Nanobody design notes: spore germination protein

Target, spore germination protein from *Paenibacillus terrae* (possibly one domain of it): MSTSIEVNEASLRKEFDHCSDIVFRSFRLRDQTLLLLVYFDGMTRLQSVEDNILTPLLFSGLPQGIDRIQSLGEMFGREWLPLTDVKKDKSLKDLVHHILQGSLGILVEGEASALSVQ
Starting nanobody, numbered sequentially along the chain: QVQLVETGGGLVQAGGSLRLSCVASGGSISNYAVGWFRQAPGKERDFVAGISTSGRGTYYQDSVKGRFTISRDNAKNTVYLQMNSLKPEDTAVYYCKAIDLRGDKSGFAEEVWGRGTLVTVSS

Here is the predicted structure of the unmutated complex.
């Protein structure tokens, strides 16, 4: 998959163009890094992700590192290990598959992989 | 879109306390994650404290941990910053920022800043 969120979003929107309950939400982190969340509306687990992961990301930013997707996966794994299935998606096809199964998809600008969180 | 107004700033002696309020109007703050930032003269805005939509996620800059407490009262449409054991280096204009985590289903998350409130801590 592309390192560009814009390119990947366009492809994802095409994949989901017949789905009225798909949500695309973009955020800028403190360092101006763009994140994209993709999920089906009505996911109740999203509140726990907001409380424990997204809030520090939105205000404090990502930990410093080479692989930001890996860093995000470690944050999710540490906070939600017993309750959360975290997968690294290296292809758009795998990301789409996991979103269709109810996962939260997370893309980071500049990263060629994504996270799926169930 | 919500509008944010900070209140509670002022002049205080070192060791003293202040409580800042970030009051929202034009919409509910309940869908927003909220953070406090501060800007000293000639410096960039620095993160101070943040709180999740539910209030269960709270985060603090290391230099204010144990002295400052962020909280929210969604019924009053307000987020608070309780500042205790104030030091001269806490002197700054304090801003609240709200980010809509549950807004428009397709599009950018909405970000809103308040106008700021001056806090001066004298030695």
């Amino acid at each position: 998959m592309s390192t560009s969120i814009e390119v990947n979003e366009a492809s994802l929107r095409k994949e989901f163009d017949h789905c009225s309950d798909i949500v695309f939400r973009s955020f800028r982190l403190r360092d101006q890094t763009l994140l994209l969340l993709v999920y089906f509306d009505g996911m109740t687990r999203l509140q726990s992700v907001e409380d424990n992961i997204l809030t520090p990301l939105l205000f404090s930013g990502l930990p410093q590192g080479i692989d930001r997707i890996q860093s995000l996966g470690e944050m999710f794994g540490r906070e939600w290990l017993p309750l959360t299935d975290v997968k690294k998606d290296k292809s758009l096809k795998d990301l789409v598959h996991h979103i269709l199964q109810g996962s939260l998809g997370i893309l980071v600008e500049g990263e060629a992989s994504a996270l799926s969180v169930q | 879109q919500v509008q944010l107004v900070e209140t509670g700033g002022g002049l205080v002696q070192a060791g003293g306390s202040l409580r800042l309020s970030c009051v929202a109007s034009g919409g509910s703050i309940s869908n927003y994650a909220v953070g406090w930032f501060r800007q000293a003269p000639g410096k960039e805005r620095d993160f101070v404290a943040g709180i999740s939509t539910s209030g269960r996620g709270t985060y603090y800059q290391d230099s204010v941990k144990g002295r400052f407490t962020i909280s929210r009262d969604n019924a009053k449409n307000t987020v608070y910053l309780q500042m205790n054991s104030l030091k001269p280096e806490d002197t700054a204009v304090y801003y609240c920022k709200a980010i809509d985590l549950r807004g428009d289903k397709s599009g950018f998350a909405e970000e809103v800043w308040g106008r700021g409130t001056l806090v001066t801590v004298s030695s």
Every structure and every effect on binding described here is computed from models, not measured, and should be read as a prediction.

1. The first mutant carries two changes to the starting design: S to K at position 54, in CDR2, and D to F at position 104, in CDR3. S54 rests against the target's Q47 and hydrogen-bonds to its D51, while D104 has no steady contact. The pair is computed to be unfavorable, and the starting design remains the best so far. K54 only grazes Q47 and D51. F104 gains contact with the target's R25, F27, L37 and L54, but the binder shifts on the surface and its R56 loses a salt bridge with D51. Probably the new aromatic contact does not repay what the shift costs.

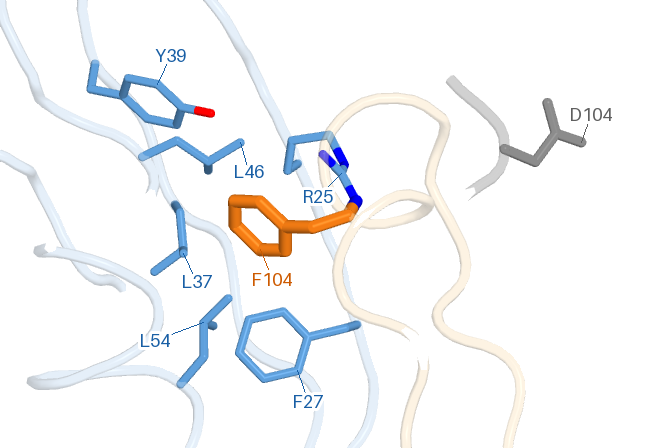
D104F in mutant 1, with the old binder laid onto the new pose: old side chain gray, new one orange, and target residues R25, F27, L37, Y39, L46 and L54 blue. Dashes in these pictures mark polar contacts in a single prediction; some don't hold up in repeat predictions, and the text doesn't count them.

2. The next mutant changes S to E at position 52, in CDR2, and D to R at position 100, in CDR3. S52 hydrogen-bonds to the target's D51 and touches T55; D100 lightly meets R25 and F27. Predicted affinity falls sharply, and neither change is kept. The model does not settle on a reliable arrangement, so there are no new contacts to interpret. Charge offers a plausible reason: E52 would bring a negative charge toward D51, and R100 a positive one toward R25.

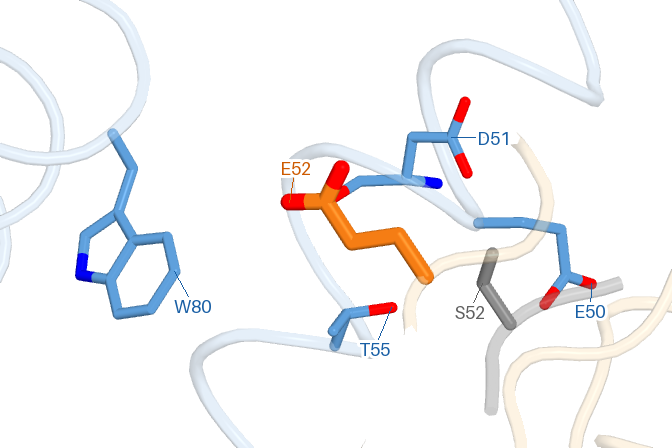
S52E in mutant 2, with target residues E50, D51, T55 and W80.

3. This mutant has a single change, S to V at position 52, where S52 hydrogen-bonds to the target's D51 and rests against D51 and T55. It is predicted to be harmful, so S52 stays. V52 still leans on D51 and T55, but its side chain cannot hydrogen-bond. Nearby, the binder's T53 loses its hydrogen bond to Q47, and R56 its salt bridge with D51. The likely reason is that a purely greasy side chain does not satisfy the charged D51.

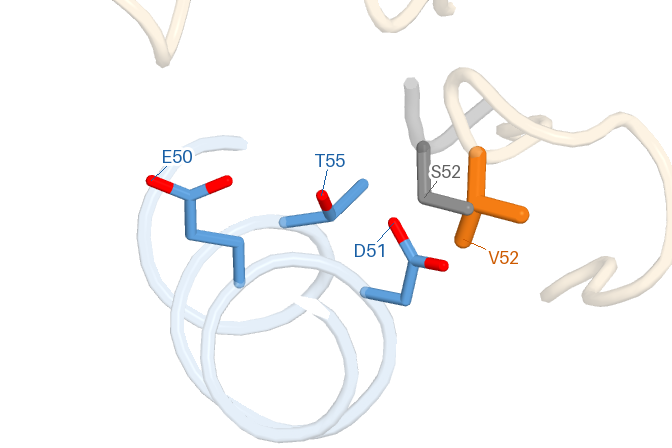
S52V in mutant 3, with target residues E50, D51 and T55.

4. Here the one change is T to P at position 53, in CDR2. T53 hydrogen-bonds to the target's Q47 and E50. The change is predicted to be beneficial, and P53 is carried forward in the best design so far. P53 gives up both hydrogen bonds and makes only slight contact with E50 and T55. Elsewhere, the backbone of the binder's D104 gains a hydrogen bond to R25, while L101 loses touch with L58 and F108 with R28. The contacts do not clearly explain the gain; proline's rigidity may help hold the loop in shape.

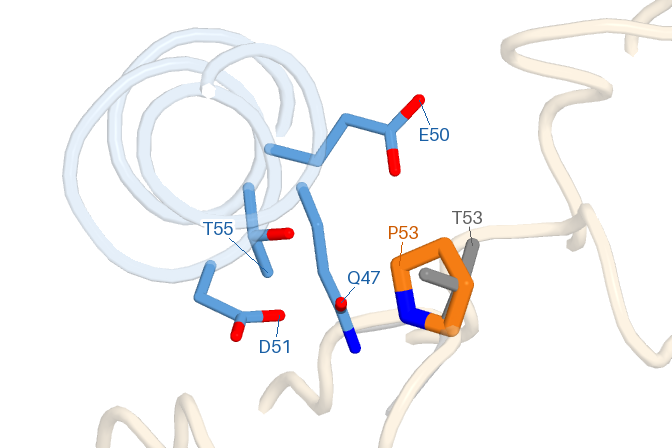
T53P in mutant 4, with target residues Q47, E50, D51 and T55.

5. Two CDR3 changes are made together: R to M at position 102 and F to L at position 108. R102 forms a salt bridge with the target's E50, and F108 rests against S26 and L34. Predicted affinity rises, and both changes join the best design so far. M102 now only brushes R25, while L108 sits against S26 and F27. The loop resettles: the backbone of G103 hydrogen-bonds to Y39, and the side chain of S106 to the backbone of F24, though D104 ends up near D41, another negative charge. The new hydrogen bonds may outweigh the lost salt bridge, but the two changes cannot be judged separately.

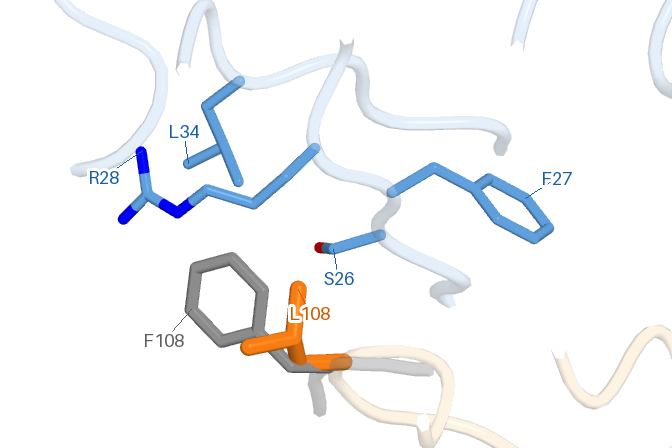
F108L in mutant 5, with target residues S26, F27, R28 and L34.

6. This mutant changes S to T at position 28, in CDR1, and G to W at position 103, in CDR3. S28 has no steady contact with the target; G103 offers only its backbone, hydrogen-bonded to Y39. Together the changes are predicted to be neutral, and neither is carried forward. T28 remains without steady contact. W103 keeps the bond to Y39, adds one from its side chain to E50, and covers L37, Y39, L46, V49, E50 and L54. So much new contact might be expected to help, and the model does not show why it fails to.

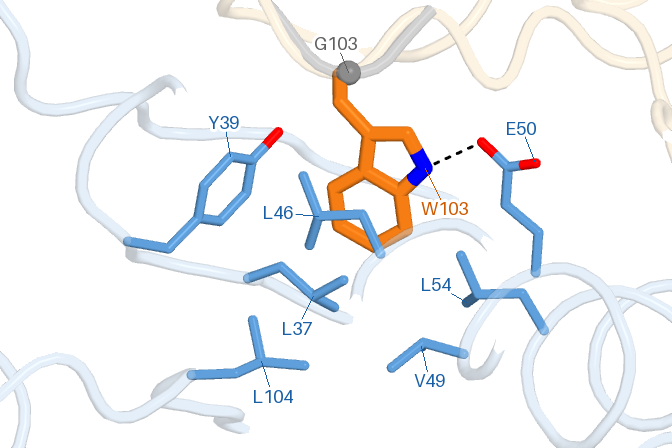
G103W in mutant 6, with target residues L37, Y39, L46, V49, E50, L54 and L104.

7. The changes are Y to I at position 59, in CDR2, and I to T at position 99, in CDR3. The side chain of Y59 hydrogen-bonds to the backbone of the target's D51 and rests against T55 and P56; I99 sits against L58 and F59. The pair is computed to be unfavorable and is dropped. I59 still touches T55 and P56 but has no group to hydrogen-bond with, and T99 makes only faint contact with L58. A33 also loses F59. The probable reason is that each replacement lacks something its site uses: a hydrogen-bonding group at 59, greasy bulk at 99.

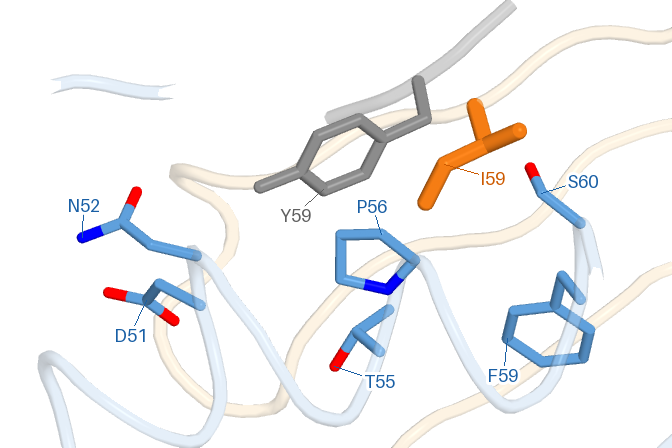
Y59I in mutant 7, with target residues D51, N52, T55, P56, F59 and S60.

8. Three changes come together: A to D at position 33 in CDR1, S to M at position 54 in CDR2, and L to I at position 101 in CDR3. A33 touches the target's F59, S54 hydrogen-bonds to D51, and L101 lies against F27 and E50. The set is predicted to be harmless but no improvement, so the best design so far is unchanged. D33 hydrogen-bonds to T55, though it sits near the negative E50. M54 loses the bond to D51, and I101 adds contact with L54 and L58. Y59 also loses its hydrogen bond to the backbone of D51. Gains and losses seem roughly to cancel.

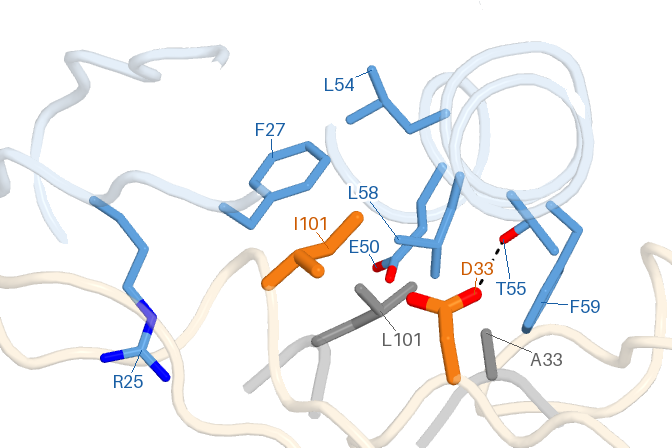
L101I and A33D in mutant 8, with target residues R25, F27, E50, L54, T55, L58 and F59.

9. Two CDR3 aspartates change to tyrosine, D to Y at position 100 and D to Y at position 104. The backbone of D100 hydrogen-bonds to the target's R25; D104 lies near D41, negative beside negative. The pair is predicted to be deleterious, and both aspartates stay. Y100 keeps the backbone bond, and Y104 rests against D41 without the charge clash. One plausible cost is the loss at position 100 of a negative charge that suits the positive R25.

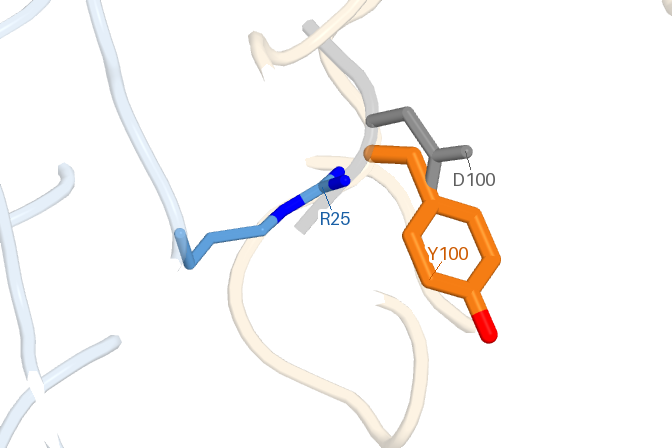
D100Y in mutant 9, with target residue R25.

10. This mutant changes G to I at position 103 and K to D at position 105, both in CDR3. Each old residue holds the target through its backbone, G103 to Y39 and K105 to R25. Predicted affinity falls, and the changes are not kept. I103 gains greasy contact with Y39 and L46 but loses the hydrogen bond to Y39, while D105 keeps its bond to R25. The modest contact of I103 perhaps does not pay for the lost bond, though the effect of K105D cannot be separated.

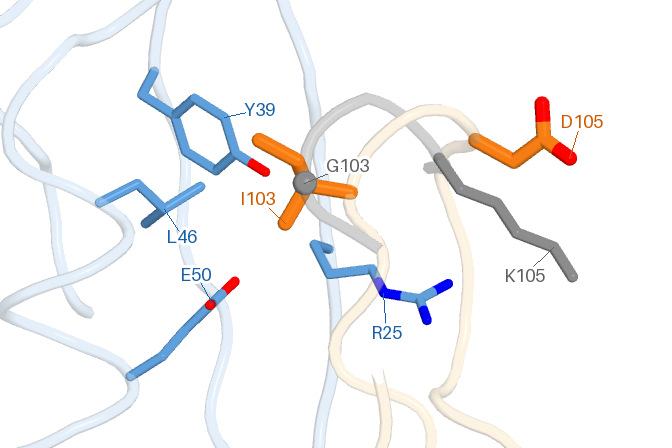
G103I and K105D in mutant 10, with target residues R25, Y39, L46 and E50.

11. A single change, D to S at position 104, is tried in CDR3, where D104 sits close to the target's D41 and both are negative. It is computed to be unfavorable, so D104 remains. S104 removes the repulsion and even hydrogen-bonds to D41, which on charge alone should help. The contacts do not explain the loss.

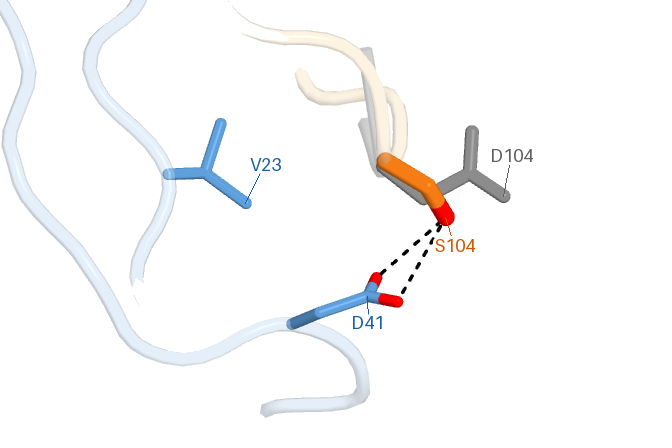
D104S in mutant 11, with target residues V23 and D41.

12. Three CDR3 changes are combined: L to F at position 101, S to R at position 106, and L to I at position 108. L101 touches the target's F27 and E50, S106 hydrogen-bonds to the backbone of F24, and L108 rests against S26 and F27. The set is predicted to be strongly deleterious and is discarded. F101 reaches E50, L54 and L58, R106 merely skims F24, and I108 touches S26 alone. Positions 101 and 108 have both let go of F27, and this loss of greasy contact is a likely part of the cost.

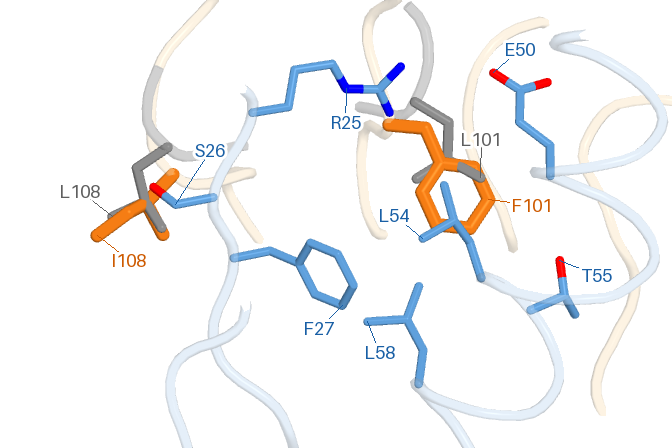
L101F and L108I in mutant 12, with target residues R25, S26, F27, E50, L54, T55 and L58.

13. The changes are V to I at position 34 in CDR1, with G to Y at position 107 and L to N at position 108 in CDR3. V34 only brushes the target's F59. G107 pairs backbone to backbone with F24 and S26, and L108 sits against S26 and F27. Predicted affinity drops steeply, and nothing is carried forward. I34 touches F59 as lightly as before, Y107 leans on S26 and L34 but loses the backbone pairing, and N108 has only slight contact with R28. The whole binder moves. Tyrosine's bulk probably does not fit where glycine let the two backbones come close.

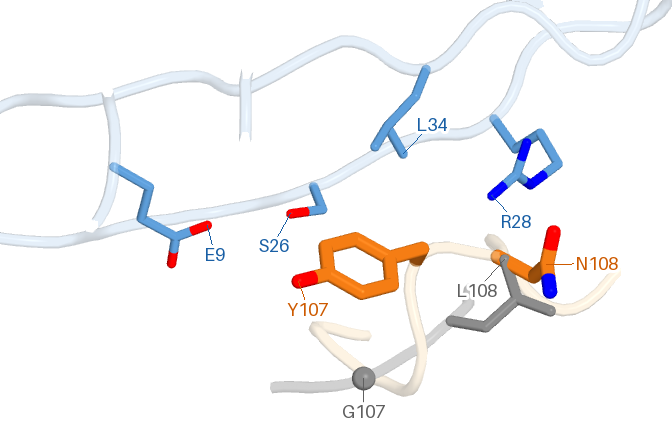
G107Y and L108N in mutant 13, with the old binder laid onto the new pose and target residues E9, S26, R28 and L34.

14. This mutant changes M to R at position 102 and L to E at position 108, both in CDR3. M102 grazes the target's R25, and L108 rests against S26 and F27. The pair is predicted to be harmful, and the best design so far keeps M102 and L108. R102 forms a salt bridge with E50, and E108 one with R28, yet E108 gives up F27, and the hydrogen bonds from G103 to Y39 and from S106 to F24 disappear. The added charge pairs seemingly do not make up for these losses.

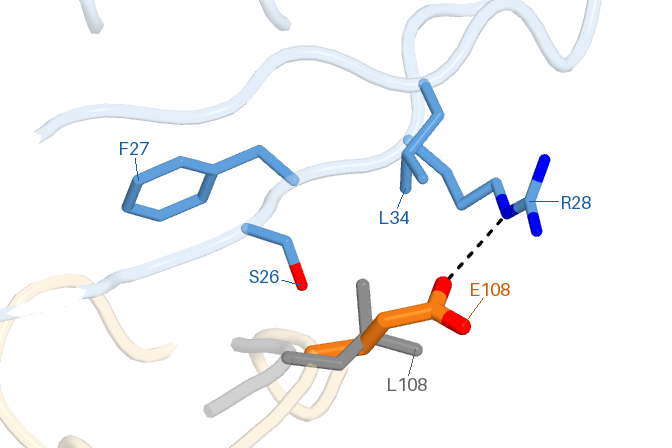
L108E in mutant 14, with target residues S26, F27, R28 and L34.

15. Three neighboring CDR3 changes are made: G to W at position 103, D to S at position 104, and K to H at position 105. G103 and K105 hold the target's Y39 and R25 through their backbones, and D104 lies near the like-charged D41. The set is predicted to be helpful, and all three changes enter the best design so far. W103 keeps the bond to Y39, hydrogen-bonds to E50 through its side chain, and covers L37, Y39, L46, V49, E50, L54 and L104. S104 hardly meets D41, and H105 keeps the backbone bond to R25. The broad aromatic contact is the likeliest contributor, but W103 was neutral alongside S28T and D104S unfavorable alone, so the benefit may belong to the combination.

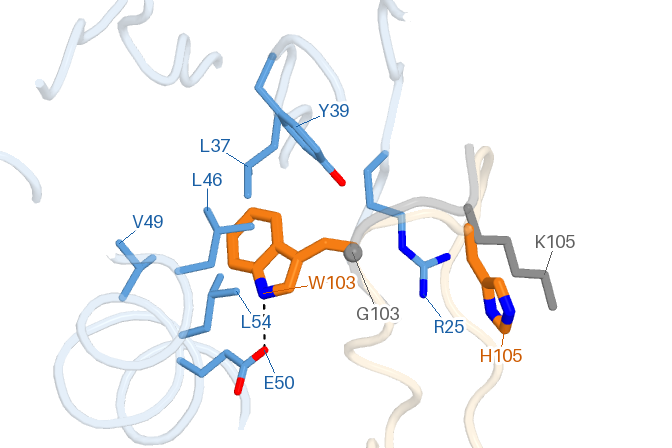
G103W and K105H in mutant 15, with target residues R25, L37, Y39, L46, V49, E50 and L54.

Mutant 15 is the best design overall, predicted to bind far better than the starting nanobody. It carries T53P, R102M, G103W, D104S, K105H and F108L.

Final nanobody: QVQLVETGGGLVQAGGSLRLSCVASGGSISNYAVGWFRQAPGKERDFVAGISPSGRGTYYQDSVKGRFTISRDNAKNTVYLQMNSLKPEDTAVYYCKAIDLMWSHSGLAEEVWGRGTLVTVSS

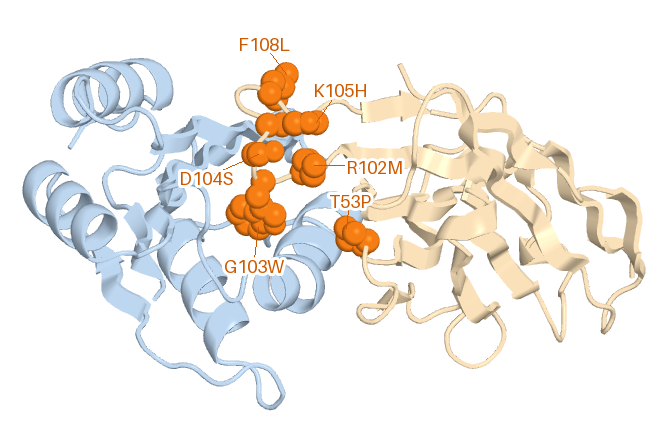
The whole final complex, target pale blue and binder pale orange, with the side chains that differ from the start shown as orange spheres.

What this target wants from a binder, as far as the predictions show, is a CDR2 that meets its acidic patch and a CDR3 that pairs with its strand and covers its greasy surface.

In CDR2, position 52 favors a small side chain that can hydrogen-bond to the target's D51: valine alone was unfavorable, and glutamate did badly alongside D100R. Proline is favored at 53, the clearest single gain. Serine at 54 can bond to D51; lysine came with a loss and methionine with no change, each in company. R56 was never varied, but its salt bridge with D51 looks worth protecting. Y59 both bonds and packs, and replacing it together with I99 was harmful.

In CDR3, the predictions favor keeping glycine at 107, where the backbones pair, and greasy side chains at 99, 101 and 108 against F27, L58 and F59. At 108, leucine arrived with a gain, while isoleucine, asparagine and glutamate all came in losing sets. Tryptophan at 103 suits the broad surface from L37 to L54, at least beside S104 and H105; isoleucine there, paired with K105D, did not help. Aspartate at 100 suits R25, and both sets that replaced it lost. Position 104 depends on its neighbors, since serine lost alone but belongs to the best set.

The things to avoid are negative charge facing D51, bulk at 107, and trading the greasy contact with F27 for salt bridges. New contacts alone are a poor guide: several mutants gained them and were still predicted to bind less well.